User: The target is a PLAT domain-containing protein from Caulifigura coniformis, possibly just one domain of it: MPVEQTFGVVTVVSRERVTSLLTIVAGDTYGEDAGQFVVVRVQDDSLPDLSSATLTFTAKHRFANAMISGTGVLVSQTSSGVEINVSIPSTETAKGRAYHGEGWLFDLQADFGEGVKRTIAGPSAPCRVLADQTC

The starting design is a 69-residue minibinder: SKKTYLFRQKETGKTLPYEAYIIKDGDRYTLRFVTPEGEVFESEITKEDYEIVLSDFRENPDWELISEN

Predicted structure:
């Protein structure tokens, strides 16, 4: 049974069609230690078994040379799709602060080793980065 | 007083260039991106981030400073 706890959830259809906007808070930690993840749900009935793949999350600014990198862990996989929890250290999310706003795109790539890689979300799924507000 | 830097993506022959405006207006700092279709993405940023952004664009080989007013 998948864990019923979601933070920053996004659903991606296999051709970059997105039903919600992924939001990342610059300076926040995403991961088990922080009690929150970026959750990516992919609806795709053609995915290979991801149980042994290395999952890498990348968000890039469309216009500037800024990038946020994270690591995915497979939560569940069925014949119709996958759910993946993405961990992103605060040092990575902080890279988005200067370029906060809606100008970001993300992808999620599976690496099966020996040069075999597959993008399972993206490569141009929309993403927004929020900056901390002054109190 | 107001200071505006305009950067434009260098042309590659494959994509239309985007523009970036990096603006200081008194104590307020703005980063504005404009698509070739005229769509605008604008954020108010801190002075610290303005200096970071300006340095980033000056050093980015894919962008060219067009004007500085």
């Amino acid at each position: 049974m998948p864990v019923e706890q979601t933070f920053g959830v996004v659903t991606v259809v296999s051709r970059e069609r997105v039903t919600s906007l992924l939001t990342i808070v610059a300076g926040d930690t995403y991961g088990e230690d922080a009690g929150q993840f970026v959750v990516v749900r992919v609806q795709d009935d053609s995915l290979p078994d991801l149980s042994s793949a290395t999952l890498t999350f990348t968000a890039k600014h469309r216009f500037a040379n800024a990038m946020i990198s994270g690591t995915g862990v497979l939560v569940s996989q069925t014949s119709s799709g996958v759910e993946i929890n993405v961990s992103i250290p605060s040092t990575e999310t902080a890279k988005g602060r200067a370029y906060h706003g809606e100008g970001w795109l993300f992808d999620l790539q599976a690496d099966f080793g020996e040069g075999v890689k597959r993008t399972i979300a993206g490569p141009s799924a929309p993403c927004r980065v929020l900056a901390d507000q002054t109190c | 007083s107001k200071k505006t830097y305009l950067f434009r993506q260098k042309e590659t022959g494959k994509t239309l260039p985007y523009e970036a405006y990096i603006i200081k207006d008194g104590d307020r700092y703005t980063l504005r991106f404009v698509t070739p279709e005229g769509e605008v993405f604008e954020s108010e940023i801190t002075k610290e981030d303005y200096e970071i952004v300006l340095s980033d664009f000056r050093e980015n080989p894919d962008w060219e400073l067009i004007s500085e007013n």

Where does it sit?

Model: On a site made mostly of target loops: Arg62 to Asn65, Ala98 to Gly103, and Cys135, along with His61 in a strand and Arg97 in a helix. All structures and binding effects here are computed, not measured. Each candidate is compared with the template, the best design so far.

User: Binder Pro17 to Gly and Pro61 to Lys change loop residues with no stable target contact. Does the pair tend to improve or spoil predicted binding?

Model: It tends to improve it, and this candidate becomes the template. Neither new residue makes a stable contact. Removing prolines may let the loops relax, but the effects of the two cannot be separated.

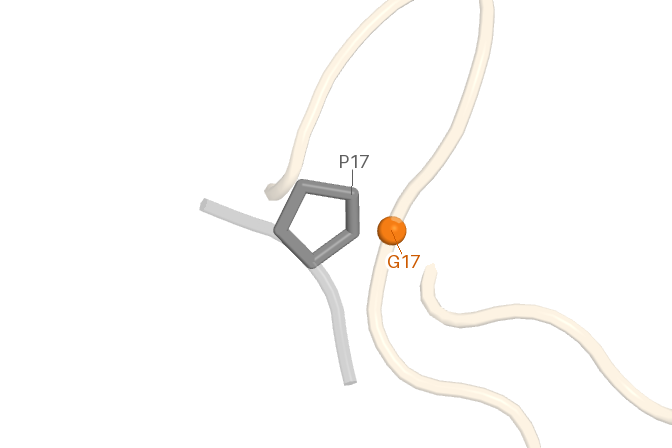
Binder Pro17 to Gly, with no target residue near enough to draw; close-ups show old side chains in gray, new ones in orange and target residues in blue. Dashes in these pictures mark polar contacts in a single prediction; a bond that most other predictions lack is treated as absent in the text.

User: Classify the predicted effect of Glu11 to Lys with Thr15 to Glu, both at binder loop positions without lasting target contact: enhancing, neutral or detrimental?

Model: Enhancing, so both join the template. These residues also stay off the target, and the contacts don't explain the gain.

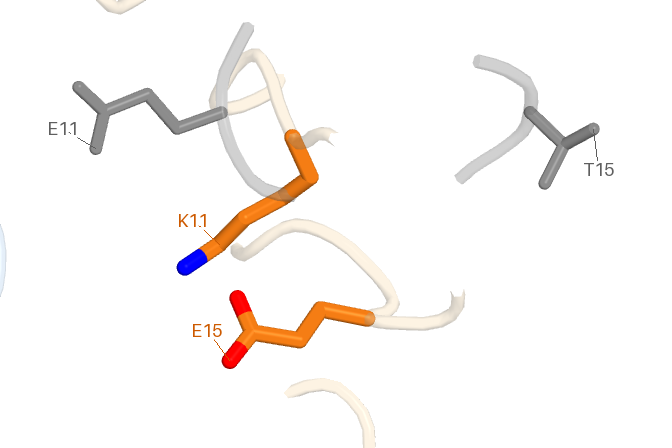
Binder Glu11 to Lys and Thr15 to Glu, with no target residue in range.

User: Binder Ser43, in strand 4, lies against target His100 and hydrogen-bonds to its backbone. Val53, in the helix, rests on target Ala98 and Tyr99. Any predicted binding penalty from Ser43 to Val with Val53 to Ala?

Model: Yes, a large one, and the template stands. No reliable binding pose emerges. Valine lacks serine's hydroxyl and alanine offers less nonpolar surface, so either loss could be responsible.

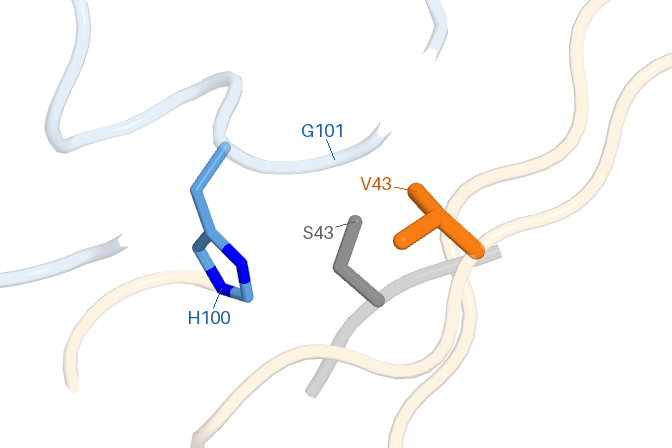
Binder Ser43 to Val, beside target His100 and Gly101.

User: Binder Asp56, in the helix, hydrogen-bonds to target Tyr99. Tell me what Asp56 to Tyr does to predicted affinity.

Model: It lowers it sharply, leaving no trustworthy pose, and is discarded. A bulky ring probably cannot reproduce the short carboxylate's bond to Tyr99.

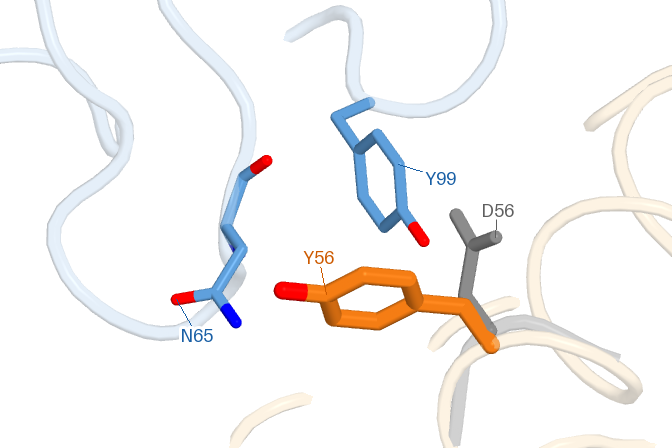
Binder Asp56 to Tyr, overlaid on the earlier pose, with target Asn65 and Tyr99.

User: Do Val53 to Tyr and Trp63 to Met together help or hurt predicted binding? Binder Val53 contacts target Ala98 and Tyr99, and binder Trp63, in strand 5, leans on target Phe63.

Model: They hurt it badly, so neither is kept. The binder has no convincing placement. Tyrosine may crowd the space valine fills, or methionine may be a poor replacement for an aromatic ring.

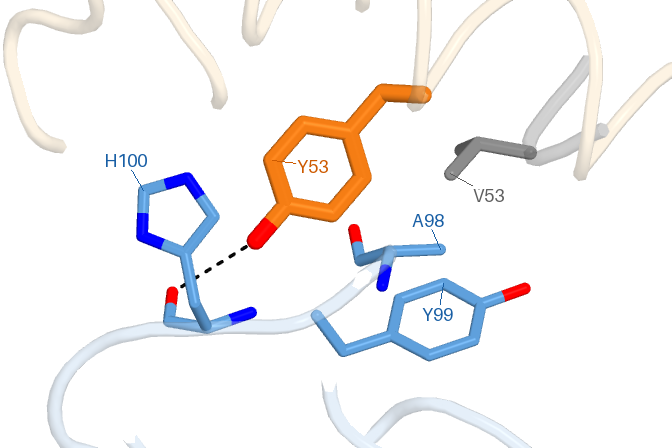
Binder Val53 to Tyr, near target Ala98, Tyr99 and His100.

User: How would you classify Thr46 to Ile with Val53 to Lys? Binder Thr46, in a loop, grazes target Cys135, while Val53 sits on Ala98 and Tyr99.

Model: Strongly detrimental in the prediction, with no dependable pose, and the template stays. Lysine puts a charge at a nonpolar contact. All three replacements of Val53 fare badly, suggesting that a compact hydrophobic residue suits it, though each comes with a second substitution.

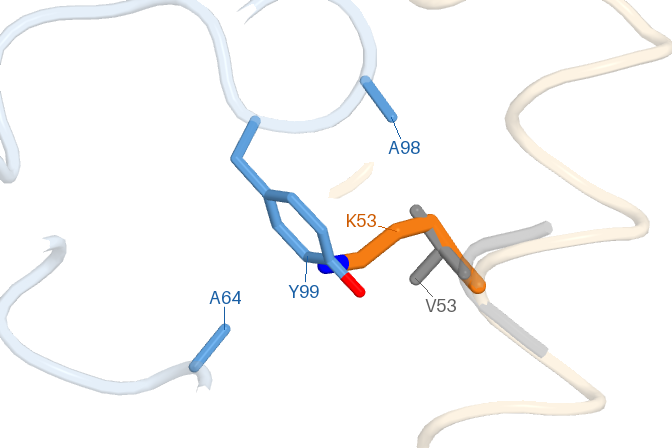
Binder Val53 to Lys, superimposed on the earlier pose, with target Ala64, Ala98 and Tyr99.

User: Binder Asp49, in the helix, touches target Arg97 and Ala98 and forms a salt bridge with Arg97. Is a penalty expected from Asp49 to Glu?

Model: Yes, a heavy one, so Asp49 remains. Glutamate keeps those contacts, but neighboring binder Glu48 loses its own salt bridge to Arg97. The extra methylene may disturb how the two acids share the arginine.

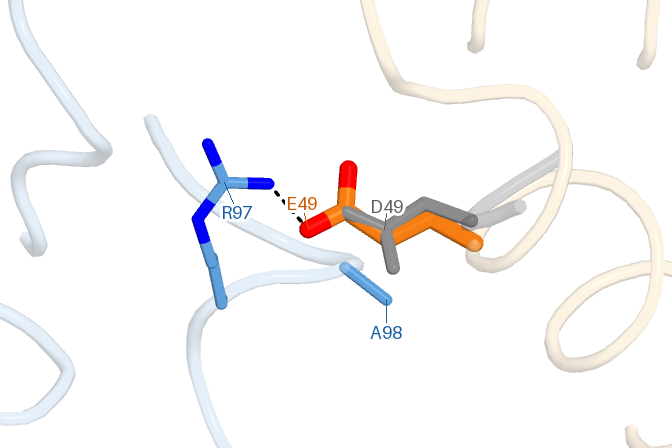
Binder Asp49 to Glu, with target Arg97 and Ala98.

User: Binder Tyr18, in a loop, lies against target Phe63. What does Tyr18 to Trp do to computed affinity?

Model: It lowers it greatly and is dropped. Tryptophan still reaches Phe63, but binder Thr35 no longer does. The larger ring may disrupt the fit of its neighbors.

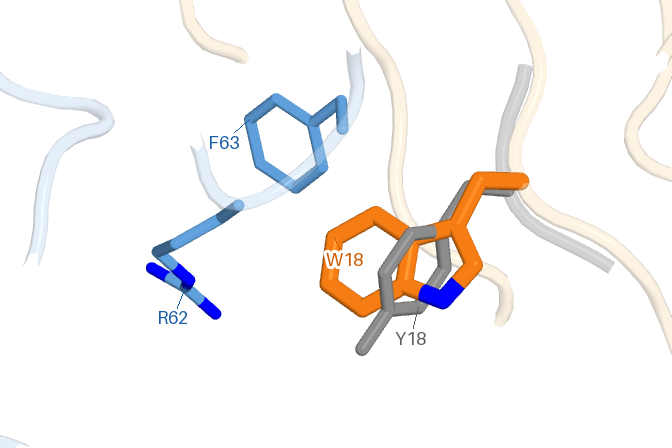
Binder Tyr18 to Trp, with target Arg62 and Phe63.

User: Binder Ile52, in the helix, only brushes target Arg97 and Ala98. Does Ile52 to Asn tend to improve or spoil binding?

Model: It is predicted to spoil it severely, so the template is unchanged. Asparagine makes no lasting target contact. So light a contact hardly explains the loss; perhaps isoleucine also supports the helix, which asparagine generally does poorly.

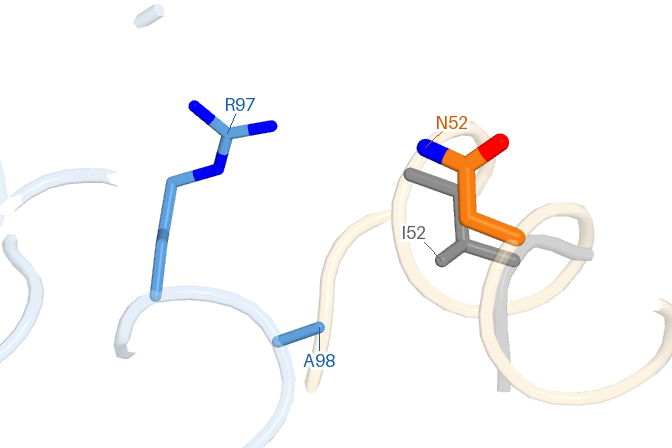
Binder Ile52 to Asn, near target Arg97 and Ala98.

User: Classify Asp56 to Asn, at the binder residue that hydrogen-bonds to target Tyr99.

Model: Highly detrimental by prediction, and not adopted. No credible pose is found. Asparagine is nearly the same size but neutral, which suggests that the charged carboxylate matters, probably as a stronger acceptor for the tyrosine hydroxyl.

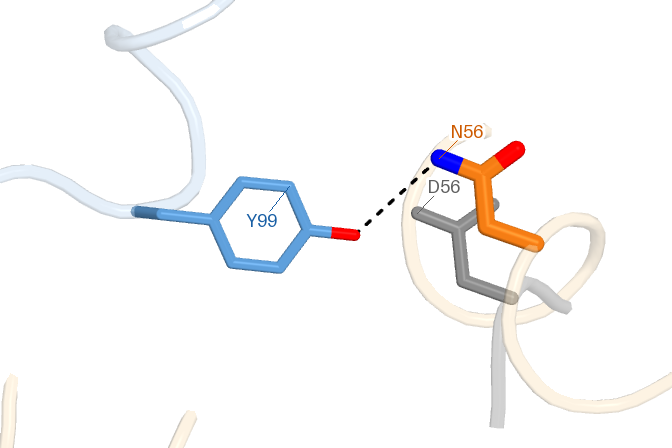
Binder Asp56 to Asn, with target Tyr99.

User: Binder Phe33, in strand 3, contacts target His61, Phe63 and Tyr99, and Asp49 pairs with Arg97 and touches Ala98. Any penalty from Phe33 to Met with Asp49 to Gly?

Model: Yes, a large predicted penalty, and both are rejected. The complex has no reliable arrangement. The pair removes a ring from an aromatic cluster and an acid from a salt bridge, and either might be enough.

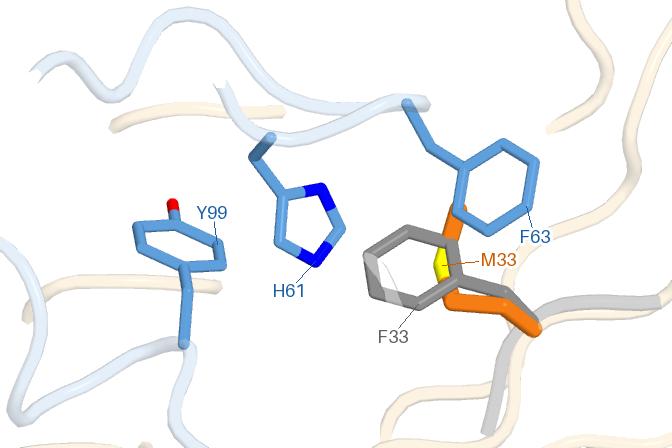
Binder Phe33 to Met, laid over the earlier pose, with target His61, Phe63 and Tyr99.

User: Binder Glu44, in strand 4, hydrogen-bonds through its backbone to target His100. Tell me what Glu44 to Trp does to predicted affinity.

Model: It lowers it, so Glu44 stays. The backbone bond survives, but the salt bridge from binder Glu48 to target Arg97 disappears. The added bulk or lost charge may act indirectly.

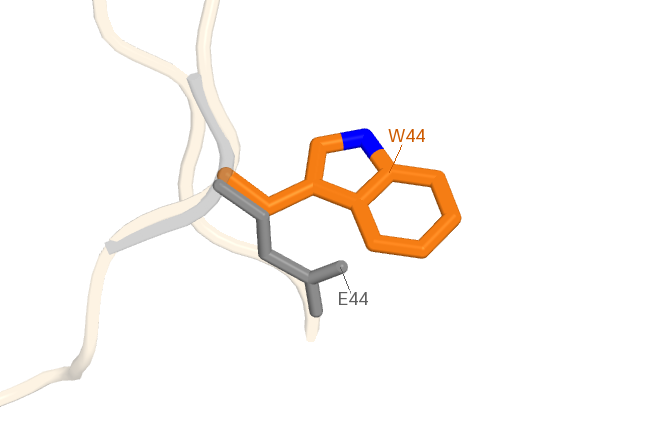
Binder Glu44 to Trp, with no target residue close enough to show.

User: Binder Glu39, in strand 4, lightly touches target Arg62, as Ile52 does Arg97 and Ala98. Do Glu39 to Asp and Ile52 to Gln improve or spoil modelled binding?

Model: They spoil it and are set aside. Neither new residue holds a target contact, binder Glu48 loses its bridge to Arg97, and Val53 leaves Ala98. Aspartate may be too short, and a polar residue at 52 may again unsettle the helix.

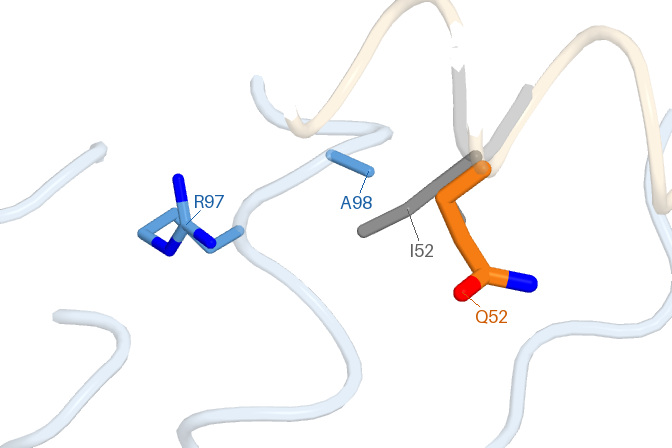
Binder Ile52 to Gln, near target Arg97 and Ala98.

User: Binder Phe57, in the helix, rests on target Ala64 and Tyr99. Is Phe57 to Leu enhancing, neutral or detrimental?

Model: Very detrimental, as computed, and the template holds. No convincing pose remains. Leucine is hydrophobic too, so the ring's size and flat face are probably what count.

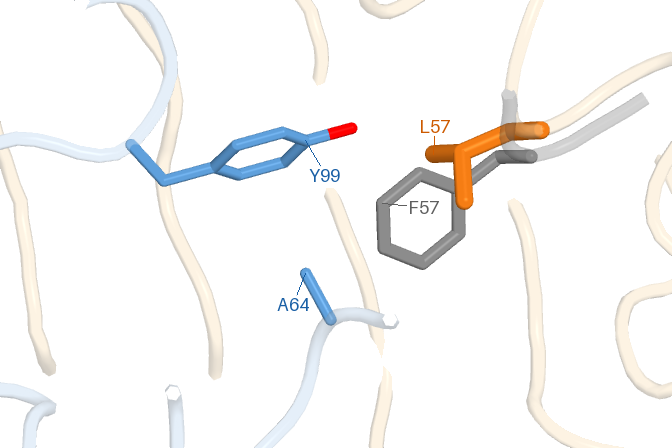
Binder Phe57 to Leu, with target Ala64 and Tyr99.

User: Any predicted penalty from Tyr18 to Asn, where the binder's ring meets target Phe63?

Model: None; it's a bonus, and this becomes the template. Asn18 still contacts Phe63, and binder Glu39 gains a salt bridge to target Arg62. Given the tryptophan result, a smaller side chain seems to leave neighbors room to engage this loop.

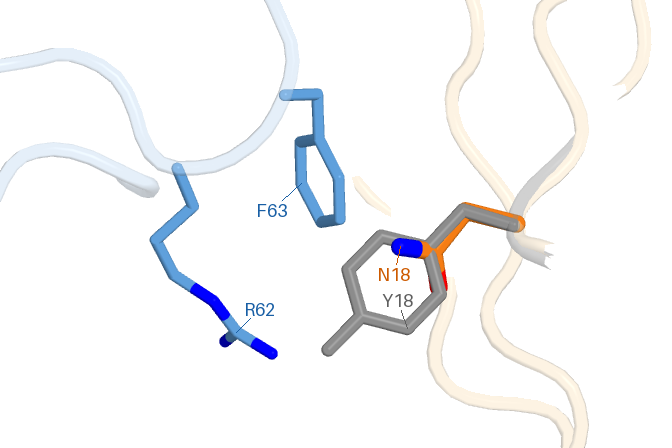
Binder Tyr18 to Asn, with target Arg62 and Phe63.

User: What does Asp56 to Leu do to expected affinity, given binder Asp56's hydrogen bond to target Tyr99?

Model: It lowers it steeply, without a dependable pose, and is not kept. Leucine's side chain cannot hydrogen-bond. Like tyrosine and asparagine, it lacks the carboxylate this position appears to need.

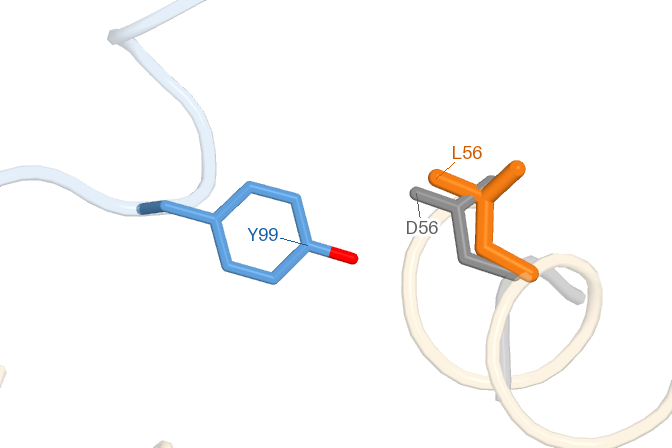
Binder Asp56 to Leu, overlaid on the earlier pose, with target Tyr99.

User: Binder Lys14, in a loop, has no stable target contact. Binder Trp63 leans on target Phe63 and hydrogen-bonds to its backbone. Do Lys14 to Asn and Trp63 to Tyr improve or spoil predicted binding?

Model: They seem to do neither, so the template stays. Asn14 remains off the target. Tyr63 keeps the hydrogen bond but not the packing, its hydroxyl presumably standing in for tryptophan's ring NH.

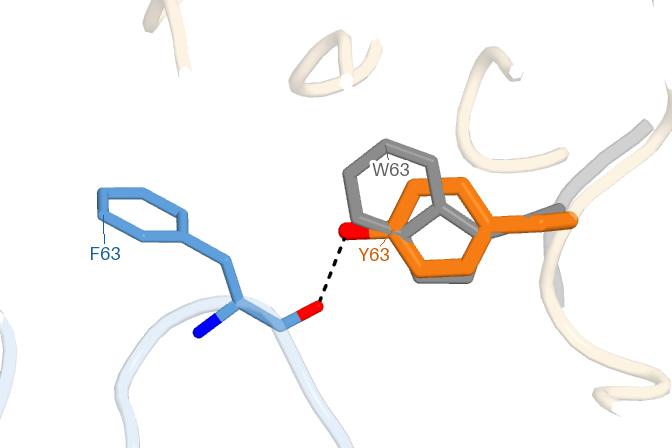
Binder Trp63 to Tyr, with target Phe63.

User: Classify Tyr21 to Phe with Trp63 to Tyr. Binder Tyr21, in strand 2, makes no lasting target contact, and Trp63 has its packing and hydrogen bond with target Phe63.

Model: Neutral in the prediction, and not carried forward. Phe21 stays clear of the target, while Tyr63 keeps both interactions this time. Both candidates suggest that another aromatic hydrogen-bond donor is tolerated here.

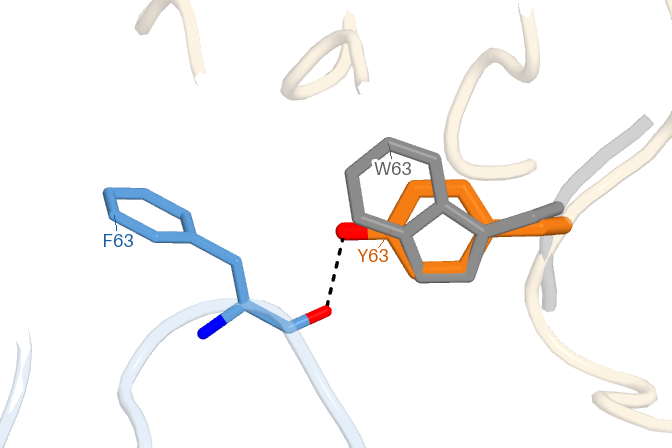
Binder Trp63 to Tyr in the candidate with Phe21, beside target Phe63.

User: Which design is best overall?

Model: The template carrying Glu11 to Lys, Thr15 to Glu, Pro17 to Gly, Tyr18 to Asn and Pro61 to Lys. It is predicted to bind far better than the start, with a confidently modelled interface: SKKTYLFRQKKTGKELGNEAYIIKDGDRYTLRFVTPEGEVFESEITKEDYEIVLSDFRENKDWELISEN

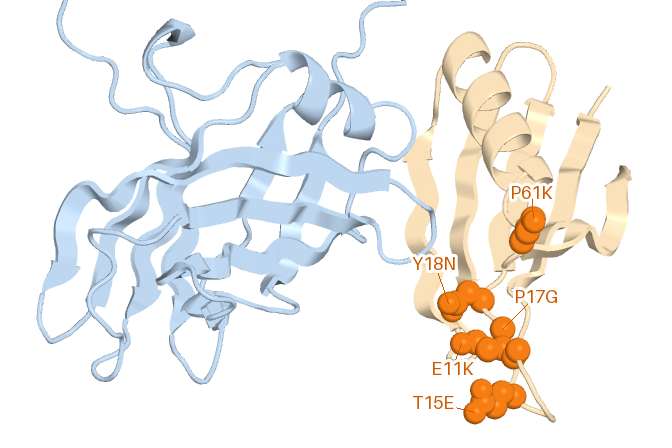
The final complex, with the target pale blue, the binder pale orange and side chains that differ from the start as orange spheres.

User: What does this target want from a binder?

Model: The predictions favor aromatic and nonpolar packing around target Phe63 and Tyr99. Binder Phe33 touches both, Phe41 covers Phe63 and nearby loop residues, and Leu31, Val53 and Phe57 meet Tyr99. Position 57 appears to need its ring, while the case for Phe33 and a compact residue at 53 rests on paired substitutions. Near target Phe63, the small Asn is preferred at binder position 18, and either Trp or Tyr serves at binder position 63.

The favored polar contacts are binder Asp56 with target Tyr99, Asp49 with Arg97, Glu39 with Arg62, and Ser43 and the backbone of Glu44 with His100. The predictions argue against removing the carboxylate at 56, lengthening the acid at 49, making 52 polar, or putting tryptophan at 18 or 44. Binder loops away from the interface are also worth varying, though the contacts don't explain their predicted gains.